# Designing an antibody against a Calx-beta domain protein

The target is a Calx-beta domain-containing protein from a Candidatus Rokubacteria bacterium, and the sequence may represent just one of its domains. The site spans beta strands and neighboring loops, where small and polar side chains are common.

Target sequence: MNDDVAGNVRFSNASYAVRVSAGTATITVTRSGGSAGGVTVSYATSDGTAVASVDYGATSGTLAFGPGVNSKTFTIPLLNNGGGNRTVTLTLSNPGGGAVLGSPSVAVLTIQPN

Starting antibody Fv: VH: EVQLVESGGGLVQPGKSLKLSCEASGFTFSESPMHWVRQAPGRGLESVAYISAYGNVTKYADAVKGRFTVSRDNAKNLLFLQMNILKSEDTAMYYCARLKAPRDYWGQGTMVTVSS VL: DIQMTQSPSSLPASLGDRVTINCQASQDIGIHLNWYQQKPGKAPKLLIYYANNLADGVPSRFSGSGSGRDSSFTISSLESEDIGSYYCQQGLSSPKTFGPGTKLEIK

Co-folded model of the target and the binder:
Amino acid sequence: MNDDVAGNVRFSNASYAVRVSAGTATITVTRSGGSAGGVTVSYATSDGTAVASVDYGATSGTLAFGPGVNSKTFTIPLLNNGGGNRTVTLTLSNPGGGAVLGSPSVAVLTIQPN
Amino acid sequence: EVQLVESGGGLVQPGKSLKLSCEASGFTFSESPMHWVRQAPGRGLESVAYISAYGNVTKYADAVKGRFTVSRDNAKNLLFLQMNILKSEDTAMYYCARLKAPRDYWGQGTMVTVSS
Amino acid sequence: DIQMTQSPSSLPASLGDRVTINCQASQDIGIHLNWYQQKPGKAPKLLIYYANNLADGVPSRFSGSGSGRDSSFTISSLESEDIGSYYCQQGLSSPKTFGPGTKLEIK
């Protein structure tokens, strides 16, 4: 563990893609540049070309990283209502425990048809 | 440079119809959900209508349901608000907006006055 | 629809004052709470998104806090350019409802 600094929290990728048949999308948030102490970060979905309650379940919450914990995930429910590729914007906010937002702190999930 | 330019406002009598337009530039309009927000003189902001990026989902404030219809033409970067059966309480500045954190886009508004 | 309330409705303050505006939602909206500033004759400007994040170009004297049903907005030291109306807005579901507003005035 890097015990000098709390580090930054960011999405593992700037973009994610998932087939709608998967039922959920799993999004990884990583902590880097330090691992001292416990840290938190909030996450939320918002509409791109996908529409909440039509193409996906609106999702928000807080991830907690214990000391030395550098990876956490959250899931987004997917709804199969046909159509082509659709996008969901993912946003990290409100870092706590001394952490700061890293890059990317905004990402795009593409929901792909089967 | 992002621009949203509303047009089509004016003075109308109660019971009549009016159609507002908004021309968008400087961002990818076809990938953006869009909103109409109004503000009566001396009053607060009121969201009126939402339309999804593809135009397949619309939502309305209770006060305008059944009377107003939002639509879009993604090929021409245009957003519309058809306002039917206008009432005096619909008198307001109407803004075209993209409401999406971390950055909003707003037009300067077009004034609609409903008065006999 | 989610109803939003704000207090106070009018807020006289002096330059340099710490100013706080409160907002309540009719249901739990999580972190989906934004704050807007509006100057007379202008469109609203986003100041705070997701409860406590500064929008680009917004001075650090502005801050937000809270979640769920109760949120607040603070100007740590009032400047003359901060005069105007302030609105909270829930961003959880459309239509994205605004609070009734707070008019901030120099006394």
């Amino acid at each position: 563990m890097n015990d000098d600094v709390a580090g930054n929290v960011r999405f593992s990728n700037a973009s994610y893609a998932v087939r709608v048949s998967a039922g959920t999308a799993t999004i990884t948030v990583t902590r880097s540049g330090g691992s001292a102490g416990g840290v938190t970060v909030s996450y939320a979905t918002s509409d791109g070309t996908a529409v909440a309650s039509v193409d996906y379940g609106a999702t928000s919450g807080t991830l907690a990283f214990g000391p030395g914990v550098n990876s956490k995930t959250f899931t987004i429910p997917l709804l199969n209502n046909g159509g082509g590729n659709r996008t969901v914007t993912l946003t990290l906010s409100n870092p706590g425990g001394g952490a700061v937002l890293g890059s990317p702190s905004v990402a795009v999930l593409t929901i792909q048809p089967n | 440079e992002v621009q949203l330019v509303e047009s089509g406002g004016g003075l109308v009598q109660p019971g009549k119809s009016l159609k507002l337009s908004c021309e968008a530039s400087g961002f990818t309009f076809s990938e953006s959900p869009m909103h109409w927000v109004r503000q009566a003189p001396g009053r607060g902001l009121e969201s009126v209508a939402y339309i999804s990026a593809y135009g397949n989902v619309t939502k309305y404030a209770d006060a305008v349901k059944g009377r107003f219809t939002v639509s879009r033409d993604n090929a021409k970067n245009l957003l519309f608000l058809q306002m039917n059966i206008l009432k005096s309480e619909d008198t307001a500045m109407y803004y075209c907006a993209r409401l999406k954190a971390p950055r909003d886009y707003w037009g300067q508004g077009t004034m609609v006055t409903v008065s006999s | 629809d989610i109803q939003m309330t704000q207090s106070p409705s009018s807020l006289p303050a002096s330059l340099g004052d710490r100013v706080t505006i409160n907002c309540q939602a009719s249901q739990d909206i999580g972190i989906h709470l934004n704050w807007y500033q509006q100057k007379p004759g202008k469109a609203p400007k986003l100041l705070i998104y997701y409860a406590n994040n500064l929008a680009d170009g917004v001075p650090s004297r502005f801050s937000g806090s809270g979640s769920g049903r109760d949120s607040s907005f603070t100007i740590s030291s009032l400047e003359s350019e901060d005069i105007g109306s302030y609105y909270c807005q829930q961003g959880l579901s459309s239509p994205k409802t605004f609070g009734p507003g707070t008019k901030l005035e120099i006394k």

Every complex described here is a computer model, so structures and binding outcomes alike are predicted rather than measured. Antibody residues are marked HC (heavy chain) or LC (light chain) and numbered sequentially along each chain. Unmarked residues belong to the target. Each design adds mutations to the best design so far and is compared with it.

## Design 1

HC K100, in CDR-H3, hydrogen-bonds to the D47 backbone and to T89, which it also lies against. LC I31, in CDR-L1, only grazes S42, Y43, A44 and S93. Does HC K100A/LC I31L improve or worsen predicted binding?

It worsens it greatly, and the model finds no reliable binding position. Alanine has neither lysine's reach nor its hydrogen-bonding amine, a likely cause, although the LC mutation may contribute.

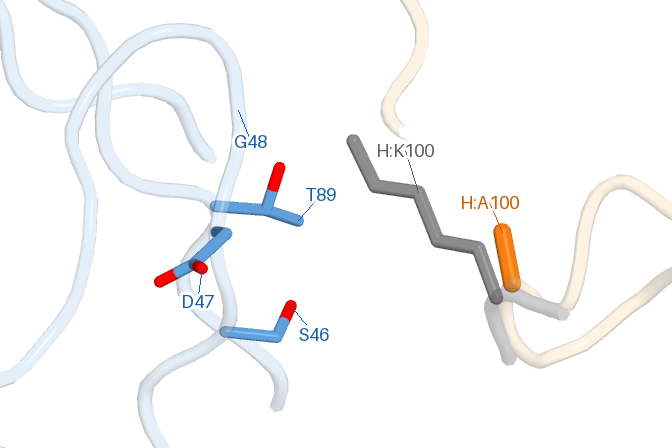
HC K100A near target S46, D47, G48 and T89, overlaid on the earlier design's pose, with the old side chain gray, the new one orange and target residues blue. Dashes in these pictures mark polar contacts in a single prediction; the description keeps to bonds found in a majority of the models.

## Design 2

LC N52, in CDR-L2, touches and hydrogen-bonds to the target's loop residue N94. Is LC N52R predicted to bind worse than the best design so far?

No, it is better, and the mutation is carried forward. Arginine rests against N94 without the hydrogen bond. Its longer side chain may fit this surface better, but the contacts do not explain the gain.

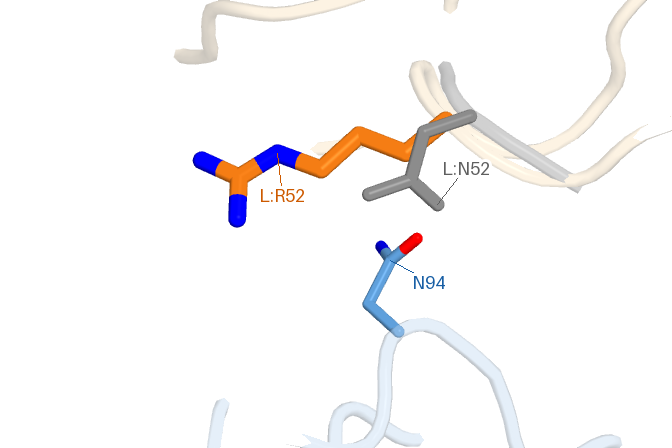
LC N52R beside target N94.

## Design 3

In CDR-H1, HC E31 sits against T49 and HC P33 against D47. Would HC E31Q/P33T tighten or loosen the modeled grip on the target?

It would loosen it considerably. Glutamine keeps the T49 contact, while threonine only skims D47 and G48. Proline's rigid ring may shape the loop for this spot, though losing glutamate's charge could also matter.

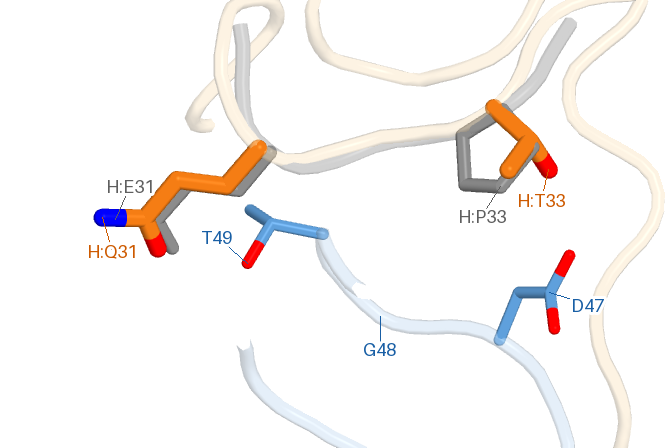
HC E31Q/P33T with target D47, G48 and T49.

## Design 4

In CDR-H2, HC Y50 hydrogen-bonds to D47 and HC V57 touches V51. Would HC Y50R/V57F be expected to outcompete the best design so far?

No, it would plausibly lose. Arginine forms a salt bridge with D47, and phenylalanine reaches both V51 and V54, but HC K100 loses its hydrogen bond to the D47 backbone. The new contacts may come at the cost of a more valuable one.

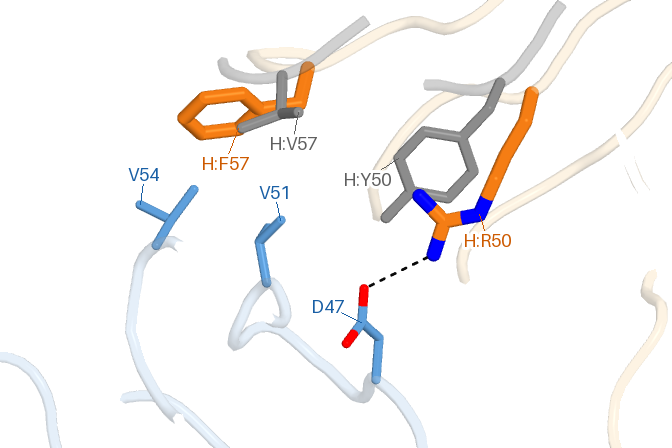
HC Y50R/V57F with target D47, V51 and V54.

## Design 5

HC P33 rests on D47, while HC K100 bonds to that residue's backbone and to T89. Does HC P33Q/K100S improve or worsen predicted binding?

It worsens it sharply, leaving no dependable model of the complex. Serine is probably too short to replace lysine, and glutamine lacks proline's rigidity. Either loss could be responsible.

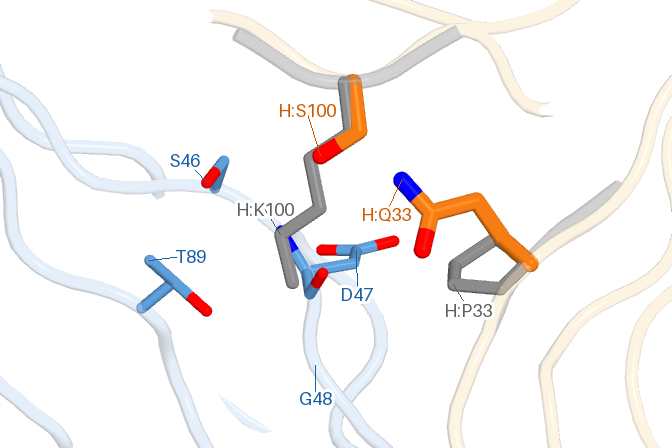
HC P33Q/K100S near target S46, D47, G48 and T89.

## Design 6

HC P33 contacts D47, and LC I31 lightly brushes S42, Y43, A44, S93 and N94. Is HC P33H/LC I31S a worse binder in the model?

Yes, far worse, and its placement is uncertain. Histidine may crowd the space beside D47, while serine removes nonpolar surface from CDR-L1. Their effects cannot be separated.

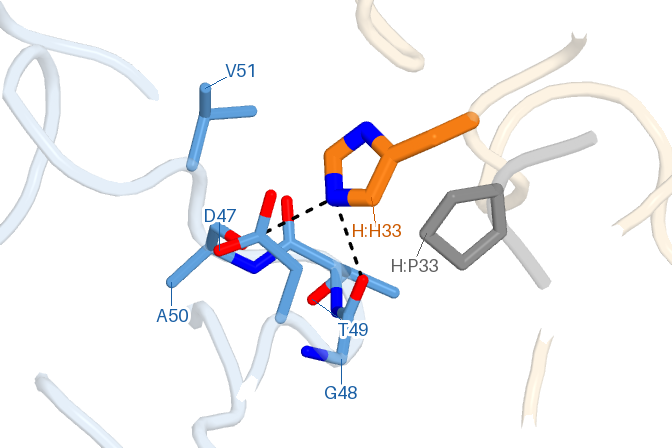
HC P33H near target D47, G48, T49, A50 and V51.

## Design 7

HC S30, in CDR-H1, scarcely reaches T49. HC Y54, in CDR-H2, lies against T49 and R86 and hydrogen-bonds to the N85 backbone. Would HC S30A/Y54H tighten or loosen the predicted grip?

It would loosen it greatly, with no trustworthy binding position. Histidine is smaller and more polar than tyrosine and may cover T49 and R86 poorly, though the loss of serine could matter too.

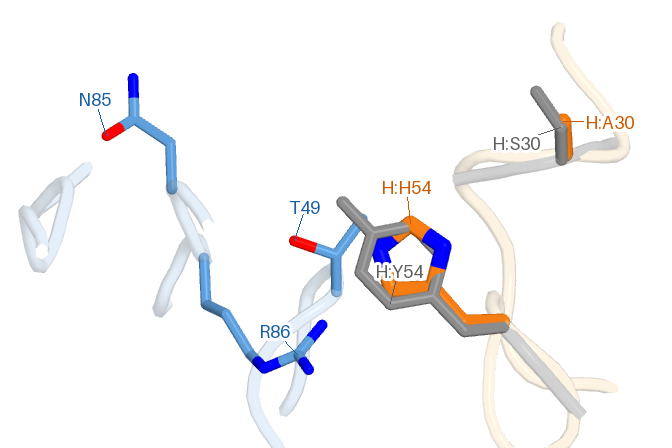
HC S30A/Y54H near target T49, N85 and R86, overlaid on the earlier design's pose.

## Design 8

HC P33 and HC Y50 both meet D47, the proline through close contact and the tyrosine through a hydrogen bond. Would HC P33R/Y50H be expected to outcompete the best design so far?

No, it would plausibly lose by a wide margin, and the model cannot place it reliably. Arginine might seem a natural partner for aspartate, but it may be too bulky here, and histidine's share is unknown.

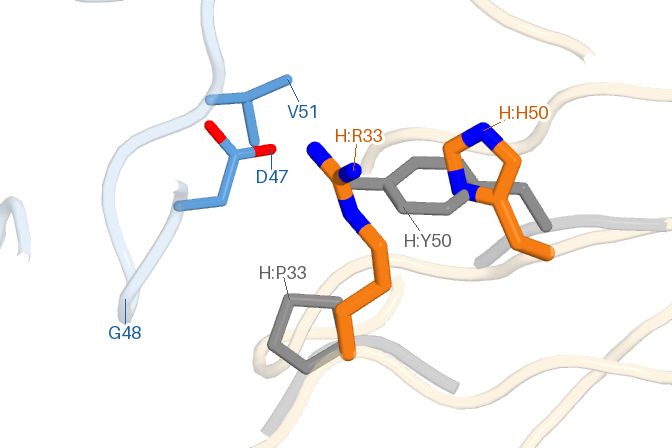
HC P33R/Y50H near target D47, G48 and V51, overlaid on the earlier design's pose.

## Design 9

HC S52, in CDR-H2, makes faint contact with V51, as LC H32, in CDR-L1, does with A44, T45 and S60. Does HC S52E/LC H32F improve or worsen computed binding?

It worsens it severely, and no convincing complex emerges. The light original contacts explain little. Glutamate may put a charge awkwardly near nonpolar V51, or phenylalanine may suit its polar neighbors poorly.

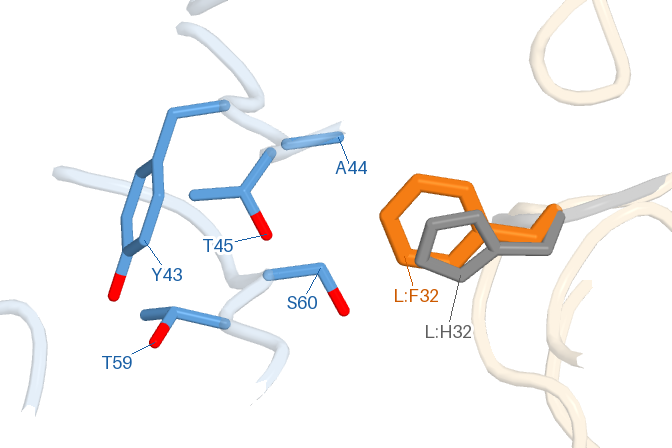
LC H32F near target Y43, A44, T45, T59 and S60, overlaid on the earlier design's pose.

## Design 10

HC Y50 hydrogen-bonds to D47, while HC A101, in CDR-H3, has no persistent target contact. Is HC Y50F/A101P predicted to bind worse?

No, it is better, and both mutations are kept. Phenylalanine gives up the D47 bond and settles against V51, while proline still makes no steady contact. Elsewhere, HC V57 gains V54, and LC I31 meets A44 and bonds to S60 through its own backbone. LC Y50 and LC N53 lose contact with S93, and LC Y50 loses a backbone hydrogen bond to N94. Better nonpolar contact, a stiffer CDR-H3 or both may account for the gain.

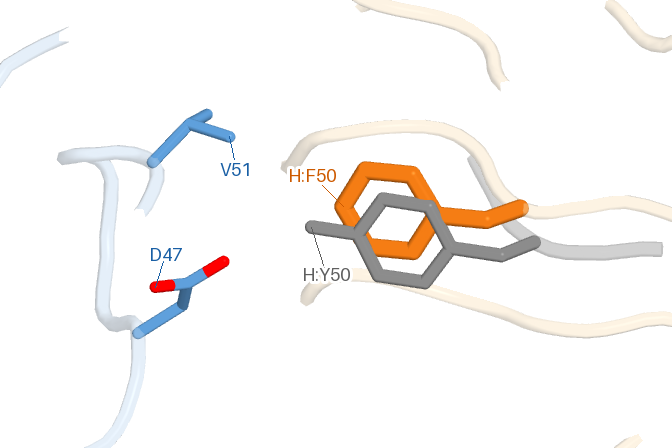
HC Y50F with target D47 and V51.

## Design 11

HC Y54 now touches T49 and bonds to the N85 backbone. LC Y50, in CDR-L2, covers A44 and T91. Would HC Y54F/LC Y50H tighten or loosen the modeled grip?

Likely neither, so the pair is set aside. Phenylalanine keeps T49 but loses the N85 bond. Histidine touches T91 and S93, hydrogen-bonds to S93 and makes a backbone hydrogen bond to N94. LC H32 gains a bond to S60, and LC N53 engages S93 and N94. However, HC F50, HC V57 and LC I31 lose V51, V54 and A44, respectively. Polar gains appear to offset nonpolar losses.

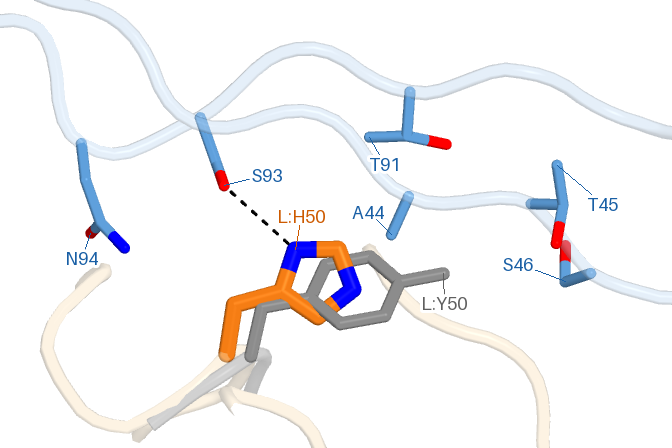
LC Y50H with target A44, T45, S46, T91, S93 and N94.

## Design 12

HC N56, in CDR-H2, has no lasting contact with the target, and LC L92, in CDR-L3, touches A58. Would HC N56D/LC L92K be expected to outcompete the best design so far?

Yes, plausibly it would, and both mutations are carried forward. Aspartate forms a salt bridge with R86, and HC Y54 regains its contact with that arginine. Lysine keeps the A58 contact, presumably through its hydrocarbon stem. The charge pairing is an appealing explanation, though neither mutation is tested alone.

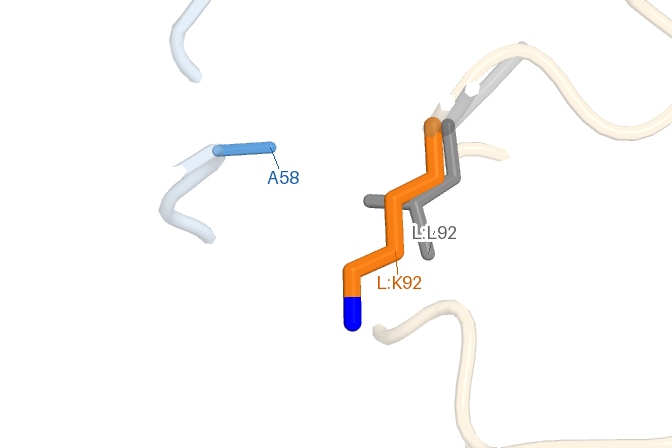
LC L92K beside target A58.

## Design 13

HC E31 now only grazes G48 and T49, while HC Y54 lies against T49 and R86. Does HC E31D/Y54L improve or worsen predicted binding?

Neither; it looks neutral and is not adopted. Aspartate just brushes G48, and leucine preserves the contacts with T49 and R86. This suggests that HC position 54 needs nonpolar bulk more than an aromatic ring.

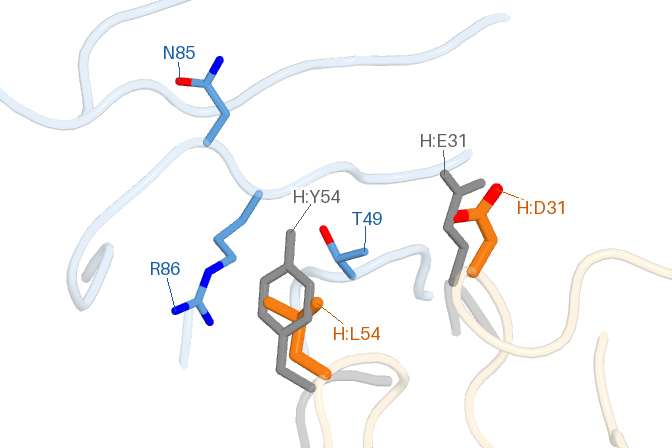
HC E31D/Y54L with target T49, N85 and R86.

## Design 14

HC K100 lies along S46 and T89 and bonds to T89 and the D47 backbone. LC H32 touches S60. Is HC K100I/LC H32V a worse binder in the model?

Yes, much worse, with no well-defined binding position. Both new side chains are branched and nonpolar, so neither can hydrogen-bond, which probably suits these polar partners badly.

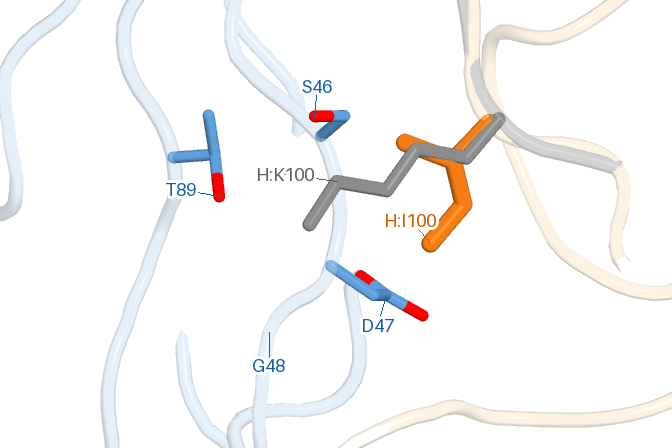
HC K100I near target S46, D47, G48 and T89, overlaid on the earlier design's pose.

## Design 15

HC V57 nestles against the target's loop residues V51 and V54. Would HC V57Y tighten or loosen the predicted grip?

Likely neither, and valine stays. Tyrosine touches the same valines, so there seems to be room for a ring but no reward for it. In hindsight, this hints that the arginine was the more costly mutation in design 4.

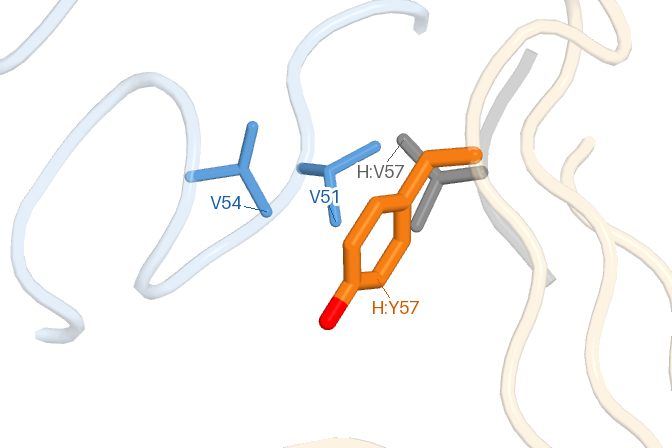
HC V57Y with target V51 and V54.

## Design 16

HC Y54 covers T49 and R86, and HC K100 contacts S46, T89 and the D47 backbone. Would HC Y54W/K100I be expected to outcompete the best design so far?

No, it would plausibly lose. Tryptophan keeps T49 and R86, but isoleucine only skims S46 and D47, with none of lysine's hydrogen bonds, which probably explains the decline. The drop is milder than in design 14, suggesting that the accompanying mutation also matters.

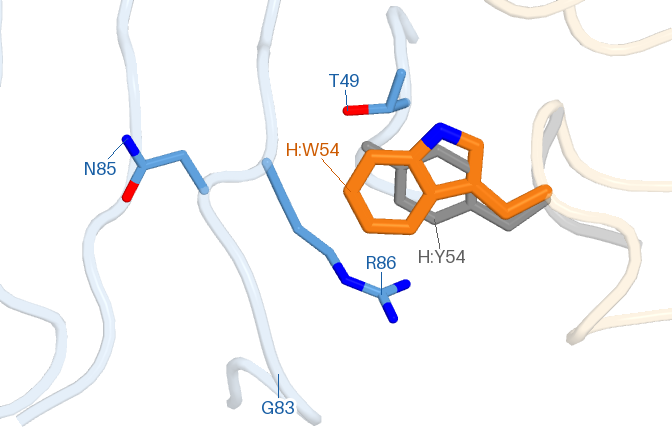
HC Y54W with target T49, G83, N85 and R86.

## Design 17

HC K100 bonds to T89 and the D47 backbone, while LC G30, in CDR-L1, makes slight contact with S60. Does HC K100D/LC G30S improve or worsen computed binding?

It worsens it greatly, and the complex cannot be modeled with confidence. Aspartate is short, cannot donate lysine's hydrogen bonds and may be repelled by D47. Replacing flexible glycine could add strain.

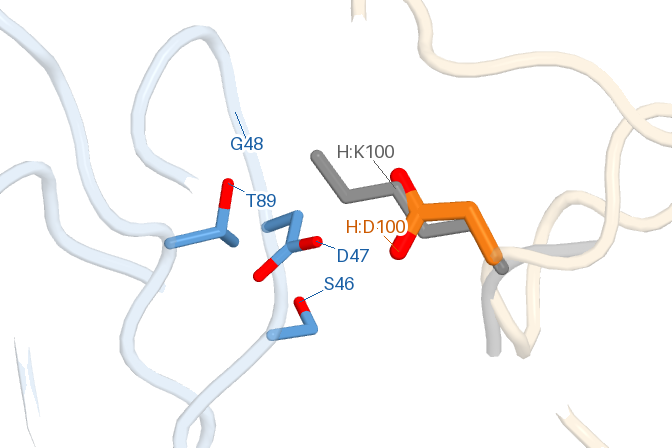
HC K100D near target S46, D47, G48 and T89, overlaid on the earlier design's pose.

## The best design and what the target favors

Design 12 is the best overall, carrying HC Y50F/N56D/A101P and LC N52R/L92K. It is predicted to bind far better than the starting antibody, with a confidently modeled interface.

Final sequence: VH: EVQLVESGGGLVQPGKSLKLSCEASGFTFSESPMHWVRQAPGRGLESVAFISAYGDVTKYADAVKGRFTVSRDNAKNLLFLQMNILKSEDTAMYYCARLKPPRDYWGQGTMVTVSS VL: DIQMTQSPSSLPASLGDRVTINCQASQDIGIHLNWYQQKPGKAPKLLIYYARNLADGVPSRFSGSGSGRDSSFTISSLESEDIGSYYCQQGKSSPKTFGPGTKLEIK

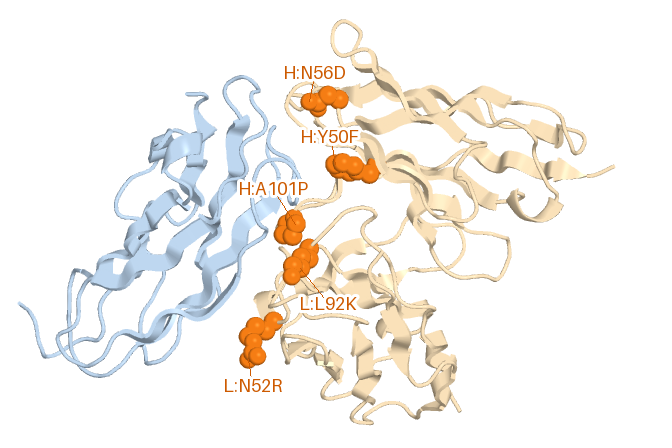
The whole final complex, with the target pale blue, the antibody pale orange and side chains that differ from the start shown as orange spheres.

The predictions favor a long hydrogen-bond donor at HC K100, reaching T89 and the D47 backbone. Every design that replaces this lysine fares worse, as does every design that replaces HC P33, although each includes another mutation.

In CDR-H2, they favor nonpolar contact with the target's loop: HC F50 on V51, HC V57 on V51 and V54, and HC A53 on T49. HC position 54 appears to need a sizable, largely nonpolar side chain against T49 and R86, with acidic HC D56 pairing with R86. Behind this surface, HC P101 may stiffen CDR-H3.

On the light chain, the favored arrangement has long side chains at LC R52 and LC K92, against N94 and A58. LC I31 and LC Y50 cover A44, the tyrosine also reaching T91, while LC I31 and LC H32 meet S60 and polar LC N53 bonds to S93 and the N94 backbone.

The predictions discourage shortening HC K100 or making it nonpolar, disturbing HC P33, and pursuing a salt bridge to D47 at the expense of the lysine's backbone bond.